User: What is the target, and where does the binder sit?

Expert: It is an HTH psq-type domain-containing protein from Bastillevirinae, possibly just one domain of it. The site spans several helices and loops, mixing abundant arginine and lysine with polar and hydrophobic patches.

User: Here is the target sequence: MREKHGMTGSRLYNIYRNMNQRCHNPKNTSFNKYGDKGIEVCTEWRNSPTAFMDWALDNGYSDKLTIDRVDPLDGYHPSNCRWIPLEENSRRASAGRKLVKGGKTPKLVNYNGKSQSMRDWADEFGIPYKTLHQRVRRHNGVIEEAFSILNKKERR

And here is the starting minibinder, 85 residues long: MKEIELEETLDGIVYKAYYDGNYINIFAYEDGEFLEFSEFPADMIDELIEALSIALEEDEYDPKSLTAMRAYRILFRRLRREIRR

How do they fit together?

Expert: Every structure and binding outcome here is computed by a model, not measured. The binder's fourth strand, including Phe34, Phe37 and Glu39, meets the target's N-terminal region. Its first helix runs from target Ser90 and Arg91 toward His133 and Arg137. Each variant is built on the best design so far and compared with it.

User: What does E36L+E57K+E58M do?

Expert: Predicted binding is reduced, and the model cannot place the binder reliably. Originally, binder Glu36 and Glu58 hydrogen-bond to target Thr29 and Tyr129, and binder Glu57 forms a salt bridge with target Arg137. Leucine and methionine are poor replacements for those polar groups, and lysine may repel the arginine, but their effects cannot be separated.

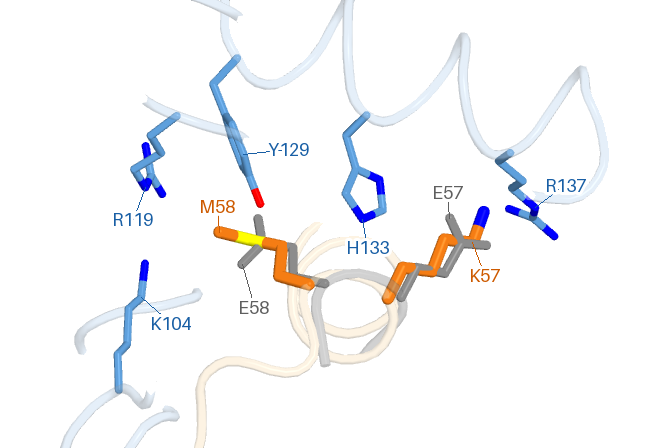
E58M and E57K on the earlier pose near target Tyr129, His133 and Arg137, with old side chains gray, new ones orange and target residues blue. The close-ups each come from a single predicted structure, whose polar contacts are dashed; some don't hold up in repeat predictions, and the text doesn't count them.

User: And L48F+E58K+D62P?

Expert: Computed binding goes down, with no dependable pose. Binder Leu48 rests on target Ala95, where a ring might crowd. Lysine gives up binder Glu58's hydrogen-bond acceptor. Binder Asp62 has no consistent partner, though proline could restrict its loop.

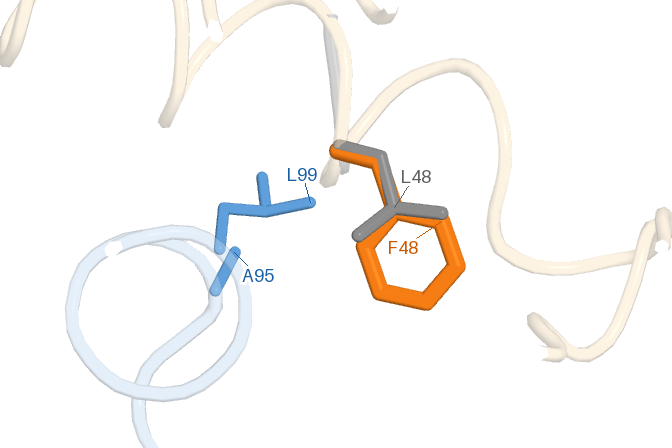
L48F on the earlier pose beside target Ala95 and Leu99.

User: What about E39R alone?

Expert: It is a poorer predicted binder, and its placement is uncertain. Binder Glu39, on the fourth strand, lies against target Leu86 and pairs with target Arg11. Reversing the charge probably turns that attraction into repulsion.

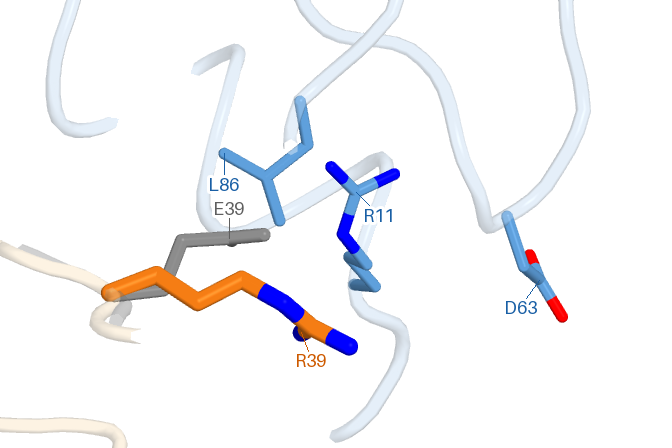
E39R on the earlier pose near target Arg11, Asp63 and Leu86.

User: How does F34A+E58Y+D59S+E60K fare?

Expert: It is less likely to bind, by the model, which finds no clear arrangement. Alanine removes the binder ring lying against target Arg17, Asn18 and Gln21. The other substitutions strip negative charge from the first helix's end and the following loop, which may suit this basic site poorly.

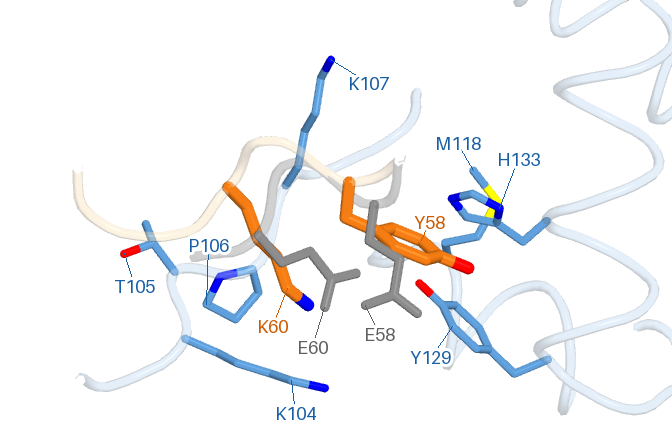
E58Y and E60K on the earlier pose near target Lys104, Lys107, Tyr129 and His133.

User: What happens with D62W?

Expert: Predicted binding is reduced, and the pose becomes doubtful. Binder Asp62 sits in a loop without lasting target contact, so contacts do not explain the result.

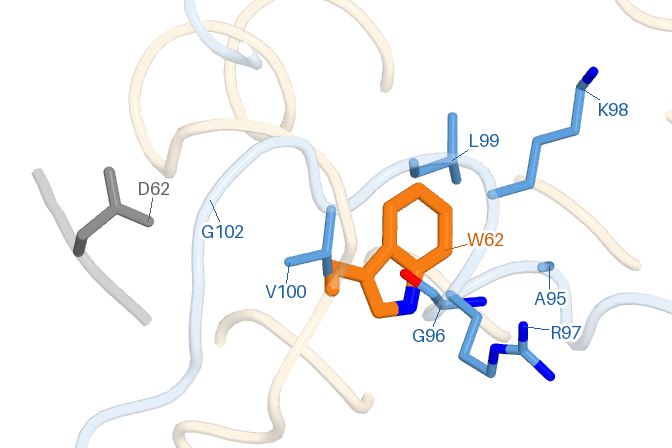
D62W on the earlier pose near target Arg97, Leu99 and Val100.

User: And L35M+D59E+E60D?

Expert: Computed binding goes down, leaving no trustworthy pose. Binder Leu35 nestles against target Lys27 and Asn28, while the loop acids make little or no contact. Charge is preserved, so side-chain shape or length may matter.

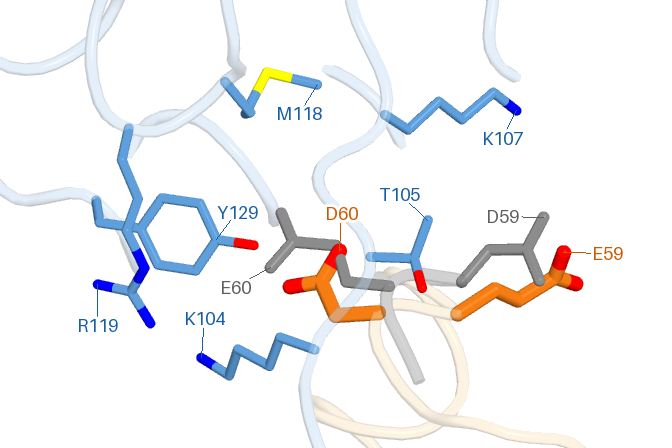
E60D and D59E on the earlier pose near target Lys104, Lys107 and Arg119.

User: What does M44E do?

Expert: It gives a poorer predicted binder with no settled position. Binder Met44, in the first helix, lies against target Ser90 and Arg91. Glutamate might seem a match for the arginine, but the position apparently favors a larger nonpolar surface over a charge.

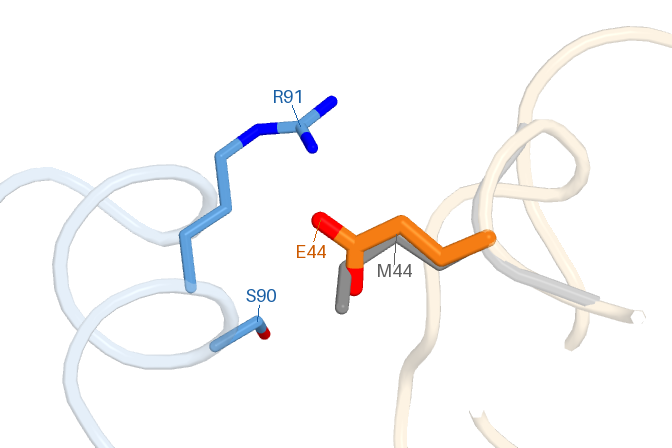
M44E on the earlier pose beside target Ser90 and Arg91.

User: What about F40Y?

Expert: Predicted binding is improved, making this the best design so far. Binder Phe40, on the fourth strand, leans on target Leu99, whereas tyrosine only grazes Leu99 and Lys101. Elsewhere, binder Glu47 gains a hydrogen bond to target Ser94 and binder Leu52 meets target Val100, although binder Asp43 nears the like-charged target Glu87. The added hydroxyl's benefit may therefore be indirect.

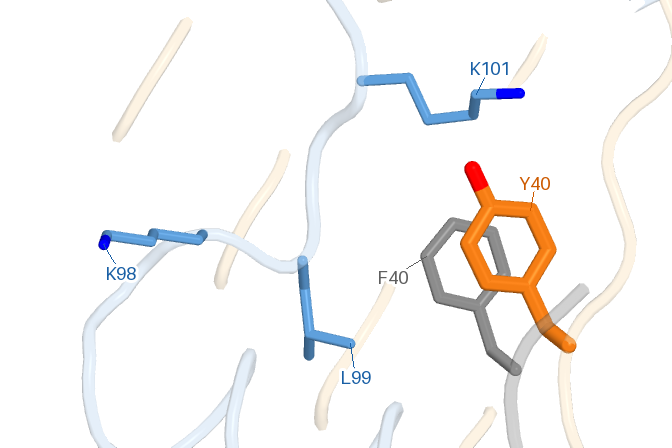
F40Y beside target Lys98, Leu99 and Lys101.

User: How does E36N+E39S+M44E+K64T fare?

Expert: Computed binding goes down sharply, and no reliable complex emerges. Serine cannot keep binder Glu39's salt bridge with target Arg11, and M44E is already unfavorable alone, so both are suspects. Asparagine also alters the partner of target Thr29, while binder Lys64 only brushes target Lys27 and Thr29.

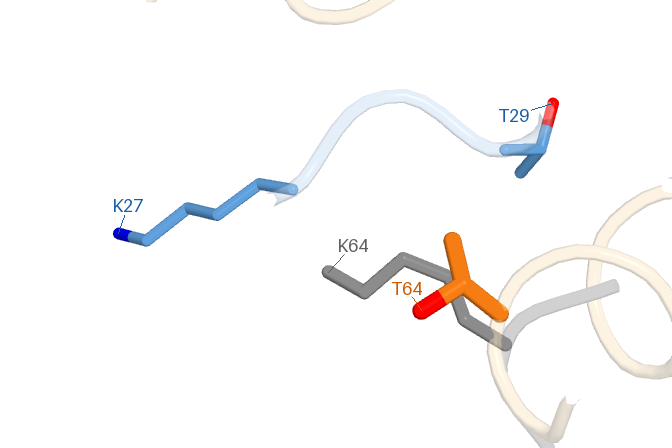
K64T on the earlier pose near target Lys27 and Thr29.

User: And A51D+K64T+M69Y?

Expert: This is a better predicted binder, and all three substitutions carry forward alongside F40Y. In the first helix, binder Ala51 touches target Leu99; aspartate instead hydrogen-bonds to target Ser94 and forms a salt bridge with Lys130. In the second helix, binder position 69 trades target Val100 for Leu99. Binder Thr64 stays peripheral.

The pose shifts, bringing binder Glu30 against target Lys27 but breaking binder Glu60's salt bridge with target Lys104. The new acid plausibly suits its basic surroundings, though no variant isolates it.

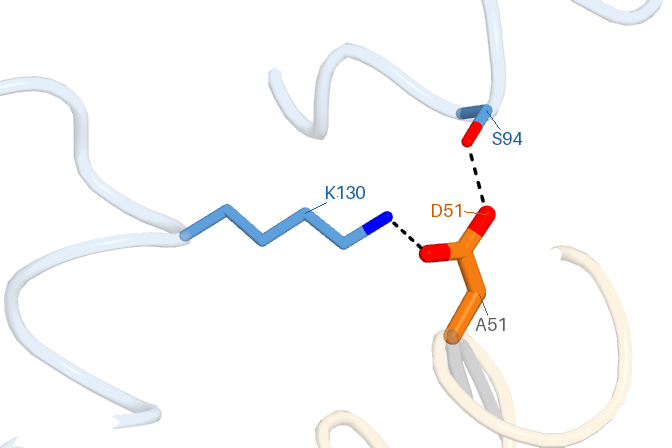
A51D near target Ser94 and Lys130, with the old binder laid onto the new pose.

User: What does F37M+E39D+E50Q do?

Expert: Predicted binding is greatly reduced, with the pose unresolved. Binder Phe37 covers target Asn14, Ile15 and Asn18, which flexible methionine may do less well. Aspartate keeps the charge at binder position 39 but may fall short of target Arg11. E50Q could also alter a hydrogen bond to target Gln134.

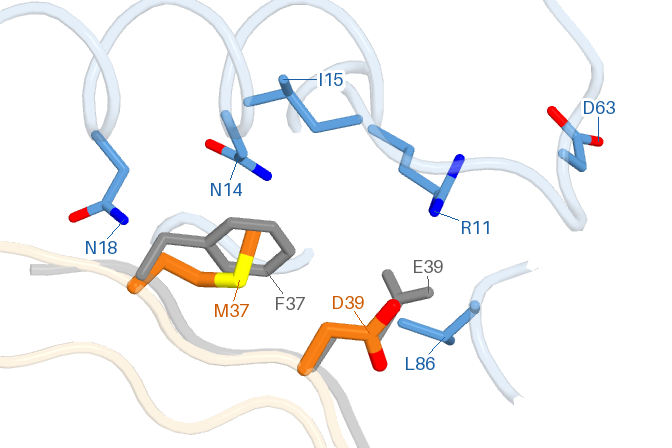
E39D and F37M on the earlier pose near target Arg11, Asn14, Ile15 and Asn18.

User: What about F34W+A55Y+E60K+D62E?

Expert: It is far less likely to bind, by the model, and lacks a credible pose. Tryptophan may not fit binder Phe34's place against target Arg17, Asn18 and Gln21. The other positions make little or no contact, but A55Y adds bulk and E60K puts positive charge near target Lys104 and Lys107.

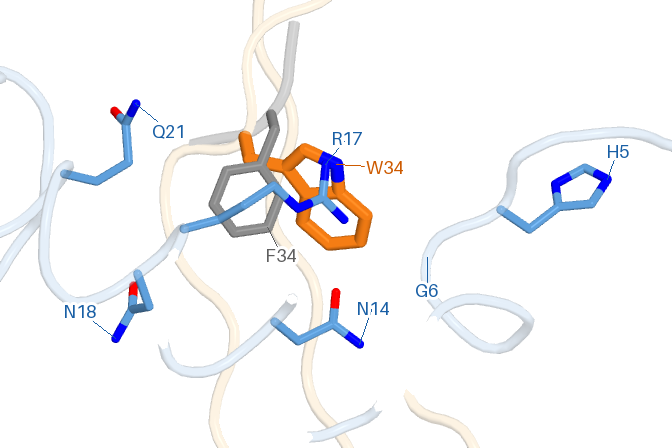
F34W on the earlier pose beside target Arg17, Asn18 and Gln21.

User: And Y23G+F37L+Y61R?

Expert: It is a much poorer predicted binder, with no convincing placement. Binder Tyr23 lies on target Leu86, binder Phe37 on the target helix around Ile15, and binder Tyr61 on target Lys104. Losing these rings probably costs packing, and glycine may also loosen the binder's third strand.

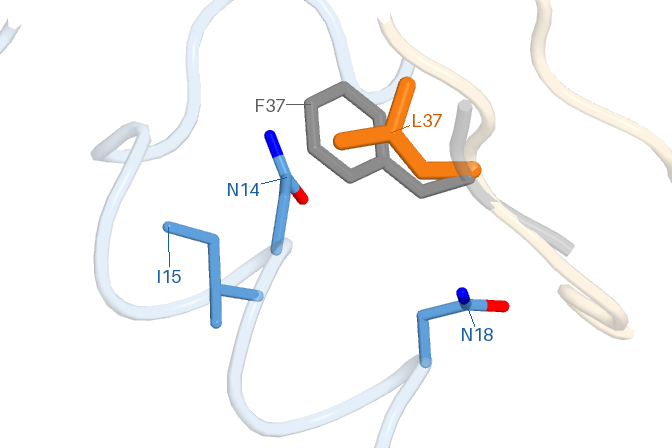
F37L on the earlier pose beside target Asn14, Ile15 and Asn18.

User: What happens with S65N?

Expert: Predicted binding is essentially unchanged, so the substitution is not kept. Binder Ser65, in a loop, hydrogen-bonds to the backbone of target Thr29. Asparagine retains that bond and also reaches target Gly102, but salt bridges to target Lys130 and Arg137 disappear. Gains and losses may cancel.

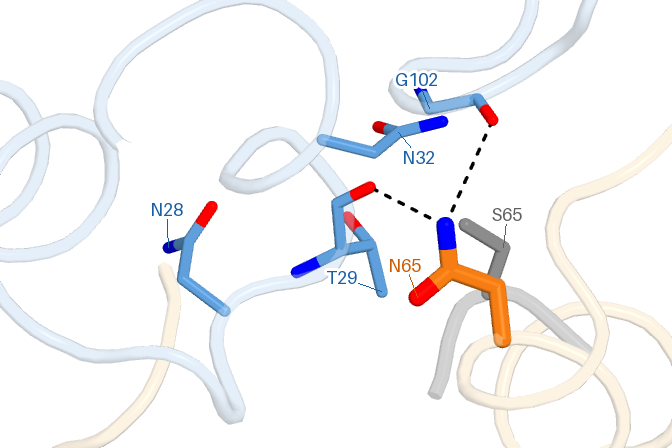
S65N near target Asn28, Thr29, Asn32 and Gly102.

User: How does F27L+E36A+M44Q+E47N fare?

Expert: Computed binding goes down steeply, and the binder's position is unclear. Binder Phe27 touches target Asn14, while binder Glu36 and Glu47 hydrogen-bond to target Thr29 and Ser94. Smaller side chains may forfeit these contacts, and glutamine offers target Ser90 and Arg91 less nonpolar surface than methionine.

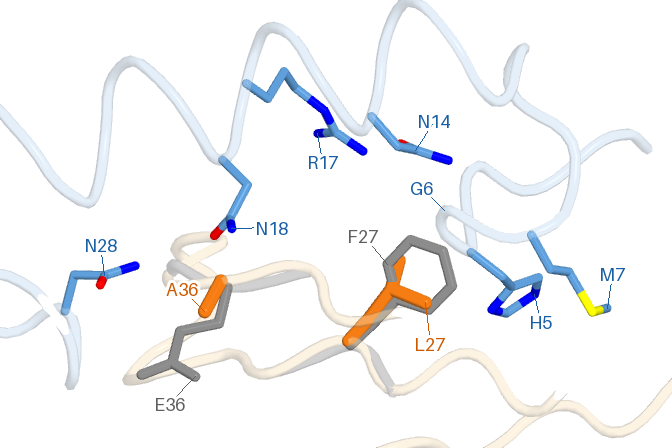
E36A and F27L on the earlier pose near target Asn14, Asn18 and Asn28.

User: And Y15F+N25Q+M44Y+S65H?

Expert: Computed binding goes up, and this becomes the best design so far. Binder Tyr44 keeps methionine's contacts with target Ser90 and Arg91, adds Arg92, and hydrogen-bonds to Ser90's backbone. Binder His65 exchanges serine's bond to target Thr29 for one to Asn28's backbone, while lying against Lys27 and Thr29. Binder Leu48 also regains target Ala95.

Binder position 15 still lacks a steady partner, and Gln25 only skims target His5 and Arg11. Rings that both pack and hydrogen-bond are thus a plausible explanation, though credit belongs to the set.

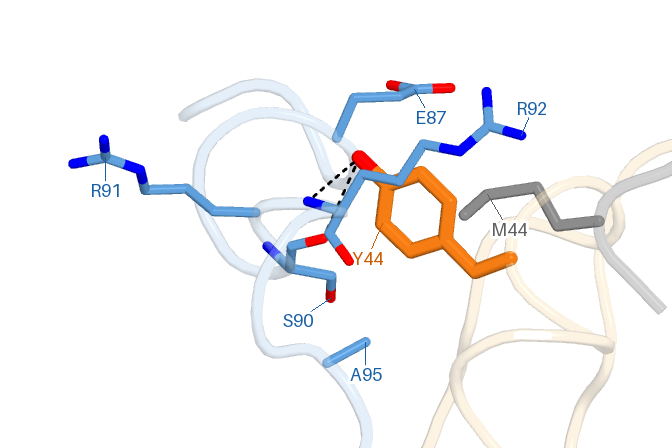
M44Y beside target Ser90, Arg91 and Arg92.

User: What does Y72K do?

Expert: Predicted binding is strongly reduced. Binder Tyr72, in the second helix, rests on target Leu99, whereas lysine finds no stable contact. The pose moves, binder Tyr44 loses its hydrogen bond and its contact with target Arg92, and binder Leu48 leaves target Ala95. The ring's hydrophobic packing appears to support the wider interface.

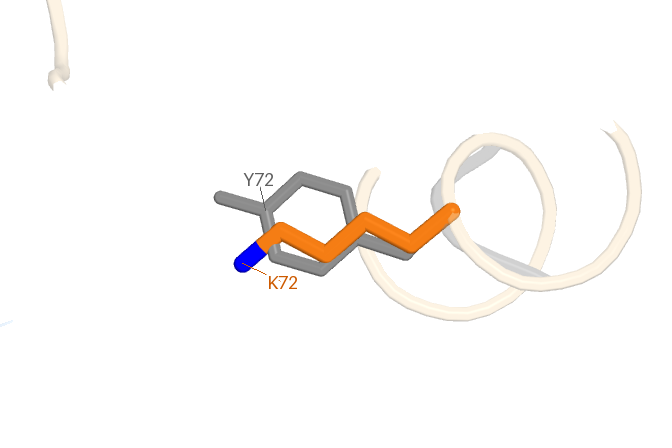
Y72K, with the old binder laid onto the new pose.

User: Which design is best overall?

Expert: The one carrying Y15F+N25Q+F40Y+M44Y+A51D+K64T+S65H+M69Y. It is a far better predicted binder than the start, with a confidently modelled interface.

Its sequence is: MKEIELEETLDGIVFKAYYDGNYIQIFAYEDGEFLEFSEYPADYIDELIEDLSIALEEDEYDPTHLTAYRAYRILFRRLRREIRR

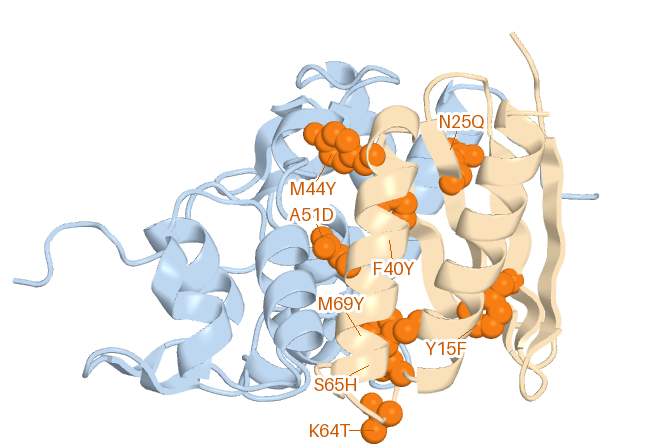
The final complex, with the target pale blue, the binder pale orange and side chains that differ from the start as orange spheres.

User: What does this target want from a binder?

Expert: The predictions favor aromatic packing surrounded by well-placed acids. On the binder's fourth strand, that means phenylalanines at 34 and 37 around target Asn18, Glu36 at target Thr29, and Glu39 at target Arg11. In the helices, they favor binder Tyr44 against target Ser90 to Arg92, and binder Leu52, Tyr69 and Tyr72 around target Leu99 and Val100.

Binder Asp51 ends up bonding to the backbone of target Gly96, and binder His65 to that of target Asn28. The binder's acids at 57 to 60 engage target Arg137, Tyr129, His133, Lys104 and Arg97.

Single substitutions give the clearest support to binder Glu39, Tyr40, Asp62 and Tyr72; most other preferences rest on grouped changes or modelled contacts. The predictions disfavor turning interface acids into bases, placing glutamate at 44 or tryptophan at 62, and removing contacting rings. Even conservative substitutions can together reduce predicted binding, so reach and shape deserve as much care as charge.